# Meeting a Basic, Partly Greasy Surface: A Minibinder Against the Ribonuclease P Protein

The target is the protein component of ribonuclease P from Clostridia, part of an enzyme that matures transfer RNA. The chosen site poses a mixed chemical problem. Arginines and lysines give it a strong positive charge, but aromatic and aliphatic side chains lie among them. A binder must answer the charge without leaving the greasy parts poorly covered, and must satisfy polar groups that it buries.

Everything said here about structure or outcome was computed; none of it was measured in a laboratory.

Target sequence: MLPKDRRLRKRADFRKVYQHGRSLAGRYLVVYYLNSGKNKTRFGFSISKKIGKAHERNRIKRTLREVCRKNLRQFKEGFDIIFIARSKIKGINYHGVEKDLLKLSRRANISDKR

Starting minibinder, the first parent sequence: DMTLEEKIAAALALAEAYYAGELDPEELIAALEDLFDTELVDVDDDNNVNIYVYDDDNNVFYQLKISRKGKKVTYEVRKIKLVNADQ

Backbone model:
């Protein structure tokens, strides 16, 4: 489970990332990211109601959190990062999501190669 | 299905009600989140209403900011075409 101090939660913090951050689109995800000046990188997630029912959206959010938790050491510190699910993410298993998330994060230069 | 212009018009009406004291911030945020199908609505410290929407079909990110200047409600929209990682 992704630790609480690694979760981006406040609306104002999400707003700052969208307002001042940079973005990049992958196959299943969009990443928004901002150098927050804080010590620890934090993760937020956004999953549109169009993607599926609440159960499906909760499953996708849980998958994204676990990918981030498992790969936490690859991420550079000091970022606030938001992953936005794209519609094509529906039906994609953990490994497909992990592959896209890590590729996107390397391209955005917010993670190191493993 | 509402157009972006129709959604903006509805959002301005909700913001006017908020600025008039007819809606509290939580009511405003909930209505706007539903209207735009987004979880990214907040009222900032300057009392501006900020709405952030990802349009997956067009790979575009919208930033809508609603403000009050005197008695008038105004807005601005930023439209950002997102760059794909494979390009």

## 1. D to A at position 42

Binder residue D42 sits on the first strand. In the parent sequence it packed against target residues R11 and R15 and formed a salt bridge with R15. The edit to alanine is predicted to weaken binding severely, so D42 stayed. The modelled placement of A42 was too uncertain to read contacts from. A likely reason is that alanine has no charge to offer the two arginines.

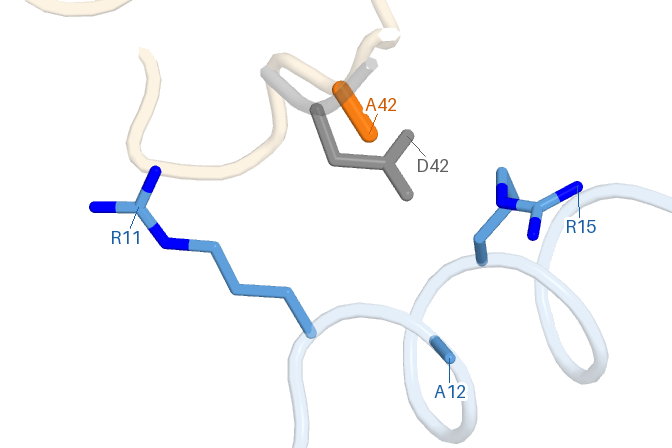
Close-up of D42A, with the old side chain gray, the new one orange and target residues R11, A12 and R15 blue. These views use one predicted model apiece and draw its polar contacts as dashes; only those that persist from model to model count as bonds in the text.

## 2. I to V at position 29

I29, on the binder's second helix, made only marginal contact with the target's R11. Trimming it to valine is predicted to be harmless, with no real change in binding, and the parent sequence was kept. V29 touched R11 just as lightly. The two side chains are both aliphatic and close in size, which probably explains the small effect.

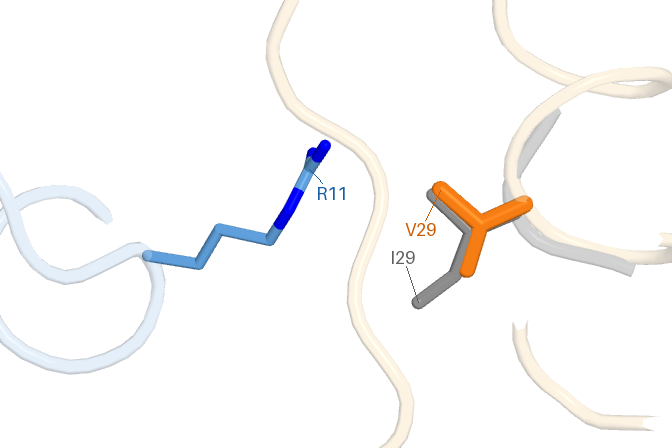
Close-up of I29V beside target residue R11.

## 3. Q to G at position 63

Q63 lies on the binder's third strand, where its side chain hydrogen-bonded to the backbone of the target's Y18. The mutant carried glycine instead. This edit is predicted to weaken binding, and Q63 was retained. G63 held no steady contact with the target. Glycine has no side chain with which to replace the lost hydrogen bond, a plausible cause of the decline.

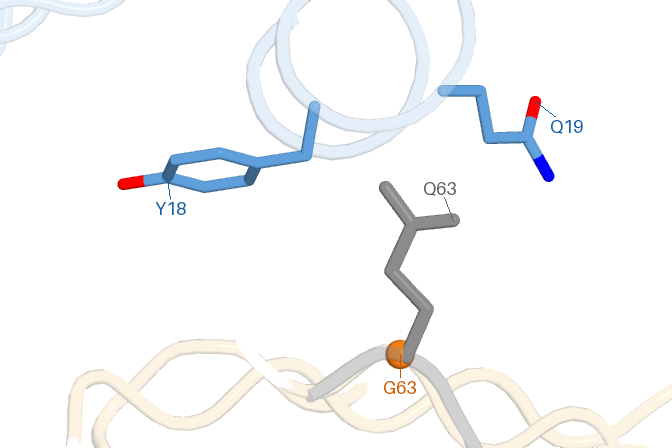
Close-up of Q63G near target residues Y18 and Q19.

## 4. F to Y at position 61

F61, also on the third strand, packed against Y18, Y32 and I84 of the target. Changing it to tyrosine adds a single hydroxyl group to the ring. The edit is predicted to destabilize the complex badly, and F61 remained. No reliable placement emerged for Y61. The added polar group may be poorly suited to this largely aromatic and aliphatic pocket.

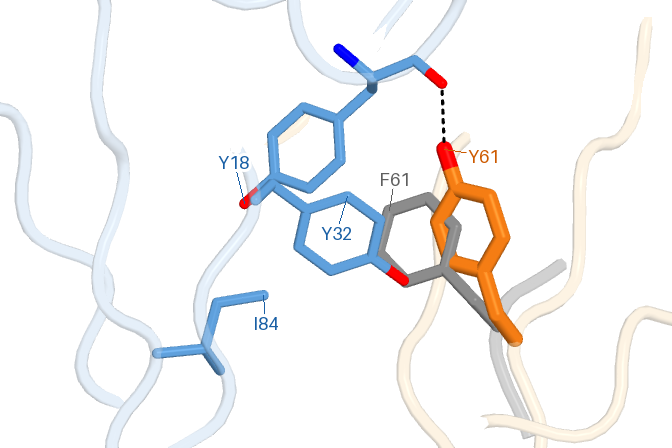
Close-up of F61Y among target residues Y18, Y32 and I84.

## 5. N to F at position 50

N50, on the binder's second strand, packed against the target's R15. The edit put phenylalanine there. It is predicted to strengthen binding, and F50 was carried forward into the parent sequence. F50 still packed on R15, while F61 lost its contact with I84 in the model. The gain may come from the larger aromatic surface that phenylalanine offers the arginine.

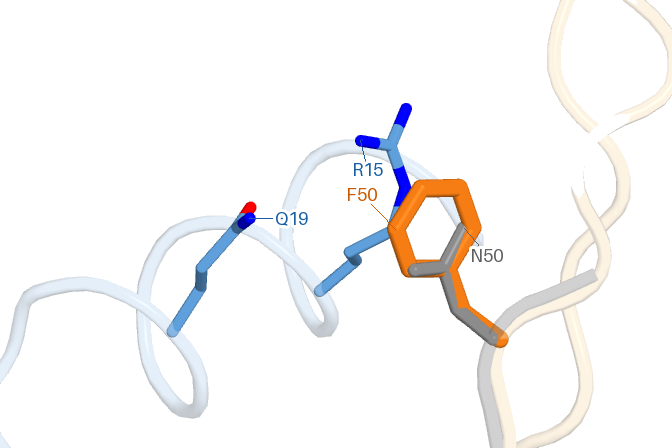
Close-up of N50F near target residues R15 and Q19.

## 6. Q to K at position 63

Position 63 was edited again, now beside F50. Q63 still held its hydrogen bond to the backbone of Y18, and the mutant had lysine in its place. The change is predicted to be neutral, and the parent sequence kept glutamine. K63 made the same hydrogen bond, which probably accounts for the tolerance, although L40 of the binder lost its packing on R11 and F14.

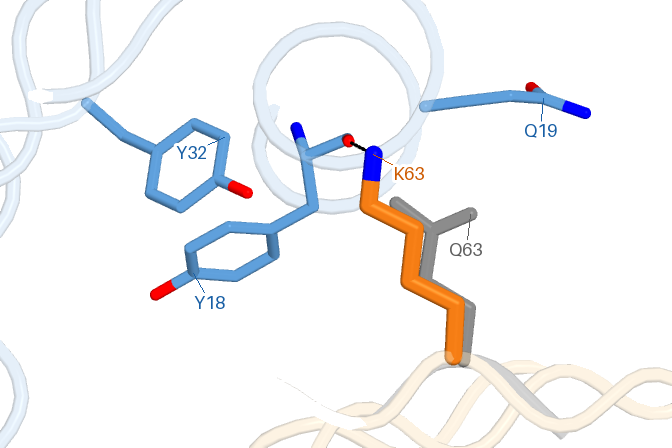
Close-up of Q63K near target residues Y18, Q19 and Y32.

## 7. Q to F at position 63

In this mutant, Q63 and its hydrogen bond to the Y18 backbone gave way to phenylalanine. The edit is predicted to be harmful, and Q63 stayed. F63 found no steady target contact. Elsewhere Y52 gained a hydrogen bond to Q19 and F61 regained I84, but L40 lost R11 and F14. Phenylalanine's side chain cannot hydrogen-bond, which likely matters here.

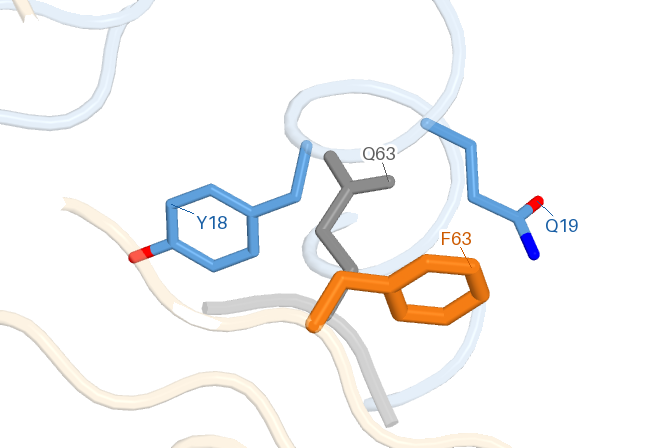
Close-up of Q63F near target residues Y18 and Q19.

## 8. L to K at position 82, with D to E at position 86

Both edits fall in the binder's C-terminal loop. L82 packed against the target's V30, and D86 lay near K103 and R107. The pair is predicted to weaken binding drastically, and neither edit was kept. Neither new side chain could be placed with confidence. A charged lysine is a poor substitute for leucine beside V30, but the two edits came together, so their shares cannot be separated.

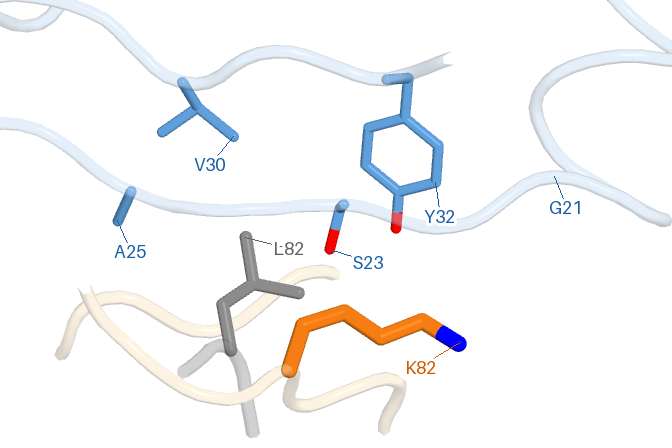
Close-up of L82K, with target residues G21, S23, A25, V30 and Y32.

## 9. L to R at position 40, with L to A at position 82

L40, in a binder loop, packed on R11, F14 and Y18; L82 packed on V30. This mutant had arginine at the first position and alanine at the second. Together they are predicted to destabilize the complex severely, and both leucines were retained. The model gave no dependable placement for either replacement. Adding positive charge near R11 may have hurt, as may the smaller side chain at 82; the result does not say which dominated.

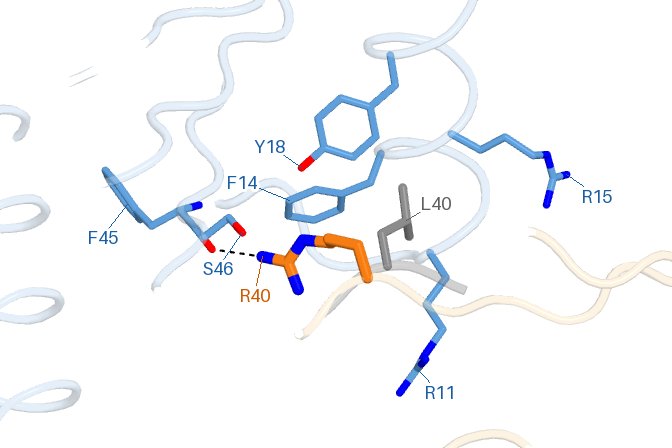
Close-up of L40R, with target residues R11, F14, R15, Y18, F45 and S46.

## 10. L to D at position 40

The same loop leucine, with its packing on R11, F14 and Y18, was exchanged for aspartate alone. This edit is predicted to strengthen binding, and D40 joined F50 in the parent sequence. D40 hydrogen-bonded to Y18 and S46 and still packed on Y18, giving up R11 and F14. Nearby, D37 shifted its contacts toward K50, though the binder's K7 came close to that same lysine. An acidic, polar side chain plausibly suits this basic surface.

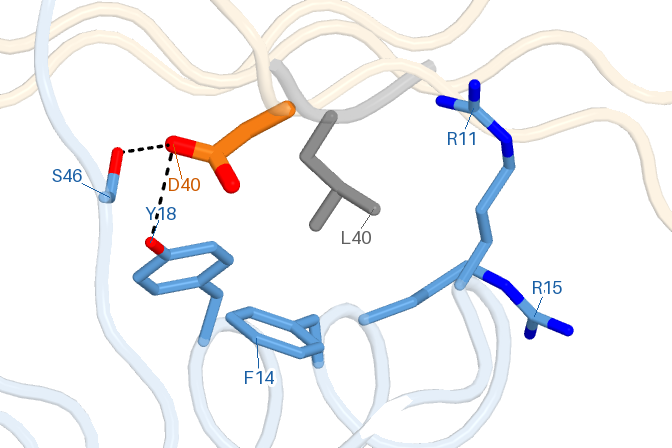
Close-up of L40D, with target residues R11, F14, R15, Y18 and S46.

## 11. L to S at position 82

L82 still packed on V30 when it was edited to serine, this time with no other change. The mutant is predicted to bind far more weakly, and L82 stayed. S82 only grazed S23, A25 and V30. The model also lost Q63's bond to Y18, A85's packing on L24 and D86's salt bridge with K103, while E26 gained one with R11. Serine is small and polar, a likely poor match for V30.

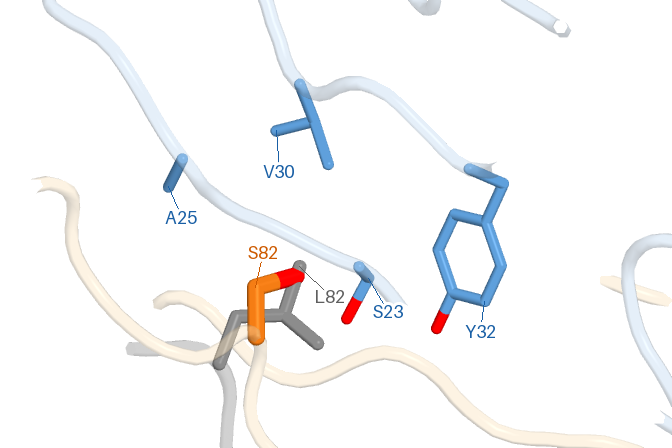
Close-up of L82S, with target residues S23, A25, V30 and Y32.

## 12. Q to K at position 63, with L to I at position 82

Two edits were combined: lysine for Q63, which bonded to the Y18 backbone, and isoleucine for L82, which packed on V30. The pair is predicted to stabilize the complex, and both entered the parent sequence. K63 preserved the hydrogen bond, while I82 packed on S23, L24 and A25. Isoleucine keeps the greasy character of leucine, which may help, but it was not tried alone, so the credit stays shared.

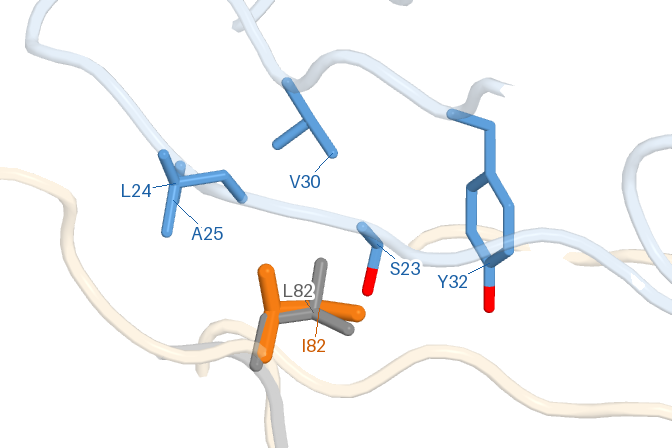
Close-up of L82I, with target residues S23, L24, A25, V30 and Y32.

## 13. D to S at position 40, with K to F at position 63

D40 hydrogen-bonded to Y18 and S46, and K63 to the backbone of Y18. The mutant carried serine and phenylalanine at these positions. The combination is predicted to weaken binding, and the parent sequence was unchanged. S40 kept its bond to Y18 but lost S46, and F63 had no steady contact. The missing hydrogen bonds offer a likely explanation, without showing how much each edit contributed.

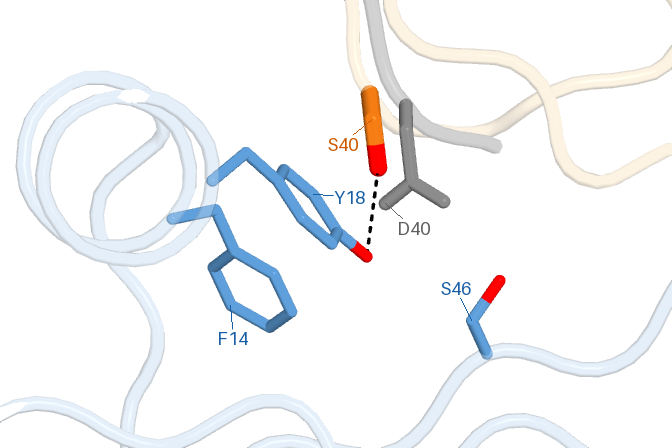
Close-up of D40S, with target residues F14, Y18 and S46.

## 14. E to G at position 33

E33, on the binder's second helix, formed a salt bridge with R11. Glycine removed that acidic side chain. The edit is predicted to make little difference, and E33 was kept. G33 merely brushed K49, and V41 lost its backbone hydrogen bond to R11. However, E26 formed a salt bridge with R11, so another acid may have compensated.

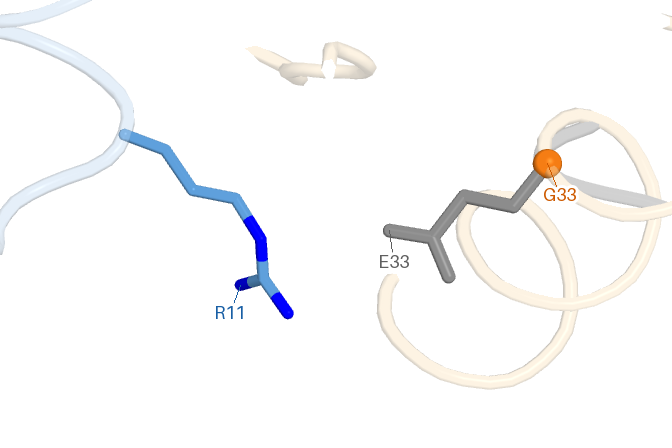
Close-up of E33G near target residue R11.

## 15. D to W at position 40

D40, with its hydrogen bonds to Y18 and S46, was replaced by tryptophan. This is predicted to be severely harmful, and D40 remained. W40's own contacts do not explain the result: it kept both hydrogen bonds and packed on F14, Y18 and S46. Around it, D37 lost its packing on K50 and E39 its bond to the I47 backbone. Loss of negative charge and the bulk of tryptophan are possible causes.

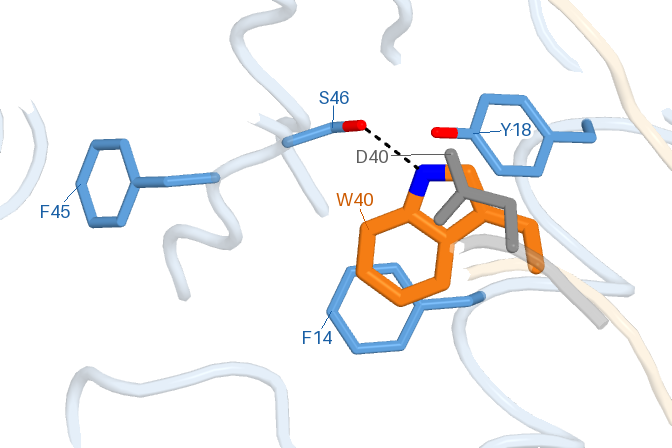
Close-up of D40W, with target residues F14, Y18, F45 and S46.

## 16. D to T at position 40, with I to E at position 82

Here threonine replaced D40, which bonded to Y18 and S46, and glutamate replaced I82, which packed on S23, L24 and A25. The pair is predicted to weaken binding, and neither edit was adopted. T40 packed on Y18 without hydrogen bonds. E82 bonded to S23 and Y32 and packed on V30 and Y32, so it was hardly idle. A charged group may still fit this patch poorly, but the two effects remain entangled.

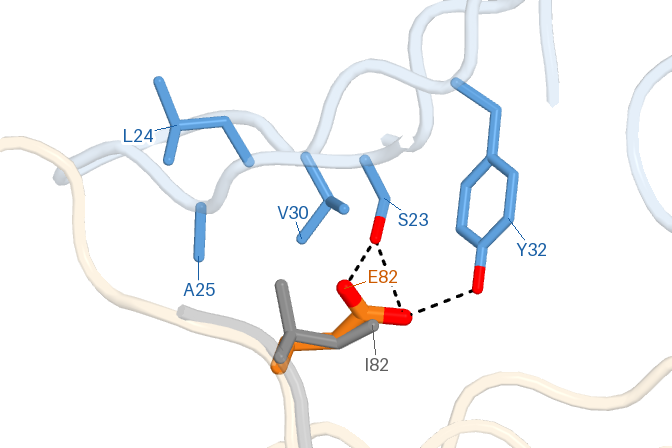
Close-up of I82E, with target residues S23, L24, A25, V30 and Y32.

## The resulting design

The best design overall is the parent sequence left by the twelfth mutant. It carries D40, F50, K63 and I82, and is predicted to bind much more strongly than the starting minibinder.

Final sequence: DMTLEEKIAAALALAEAYYAGELDPEELIAALEDLFDTEDVDVDDDNNVFIYVYDDDNNVFYKLKISRKGKKVTYEVRKIKIVNADQ

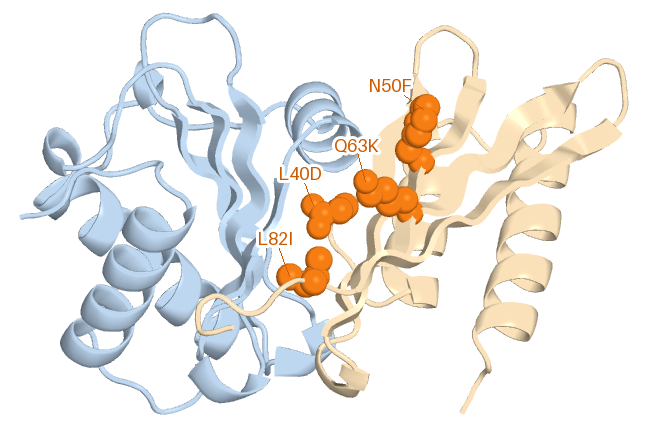
The whole final complex, with the target pale blue, the binder pale orange and the side chains that differ from the start shown as orange spheres.

## What this target wants from a binder

The predictions favor acids facing the target's basic residues. D42, opposite R11 and R15, looks essential, whereas E33 appears replaceable, perhaps because E26 can reach R11. At position 40, aspartate did better than leucine, and tryptophan did badly. Arginine, serine and threonine also fared poorly there, but only alongside other edits.

The greasy parts need equal care. F61 should stay phenylalanine, since even tyrosine was costly. At position 82, leucine or isoleucine is favored. Serine alone was damaging; lysine, alanine and glutamate appeared only in losing pairs, so the case against them is weaker. At position 50, phenylalanine against R15 is preferred to asparagine.

Position 63 calls for a side chain that can hydrogen-bond to the Y18 backbone. Glutamine and lysine both did so, while glycine and phenylalanine lost the contact and were predicted to bind less well. Position 29 tolerates valine. Overall, the predictions favor placing acids by the arginines and lysines, keeping the hydrophobic contacts free of polar groups, and avoiding bulk at position 40.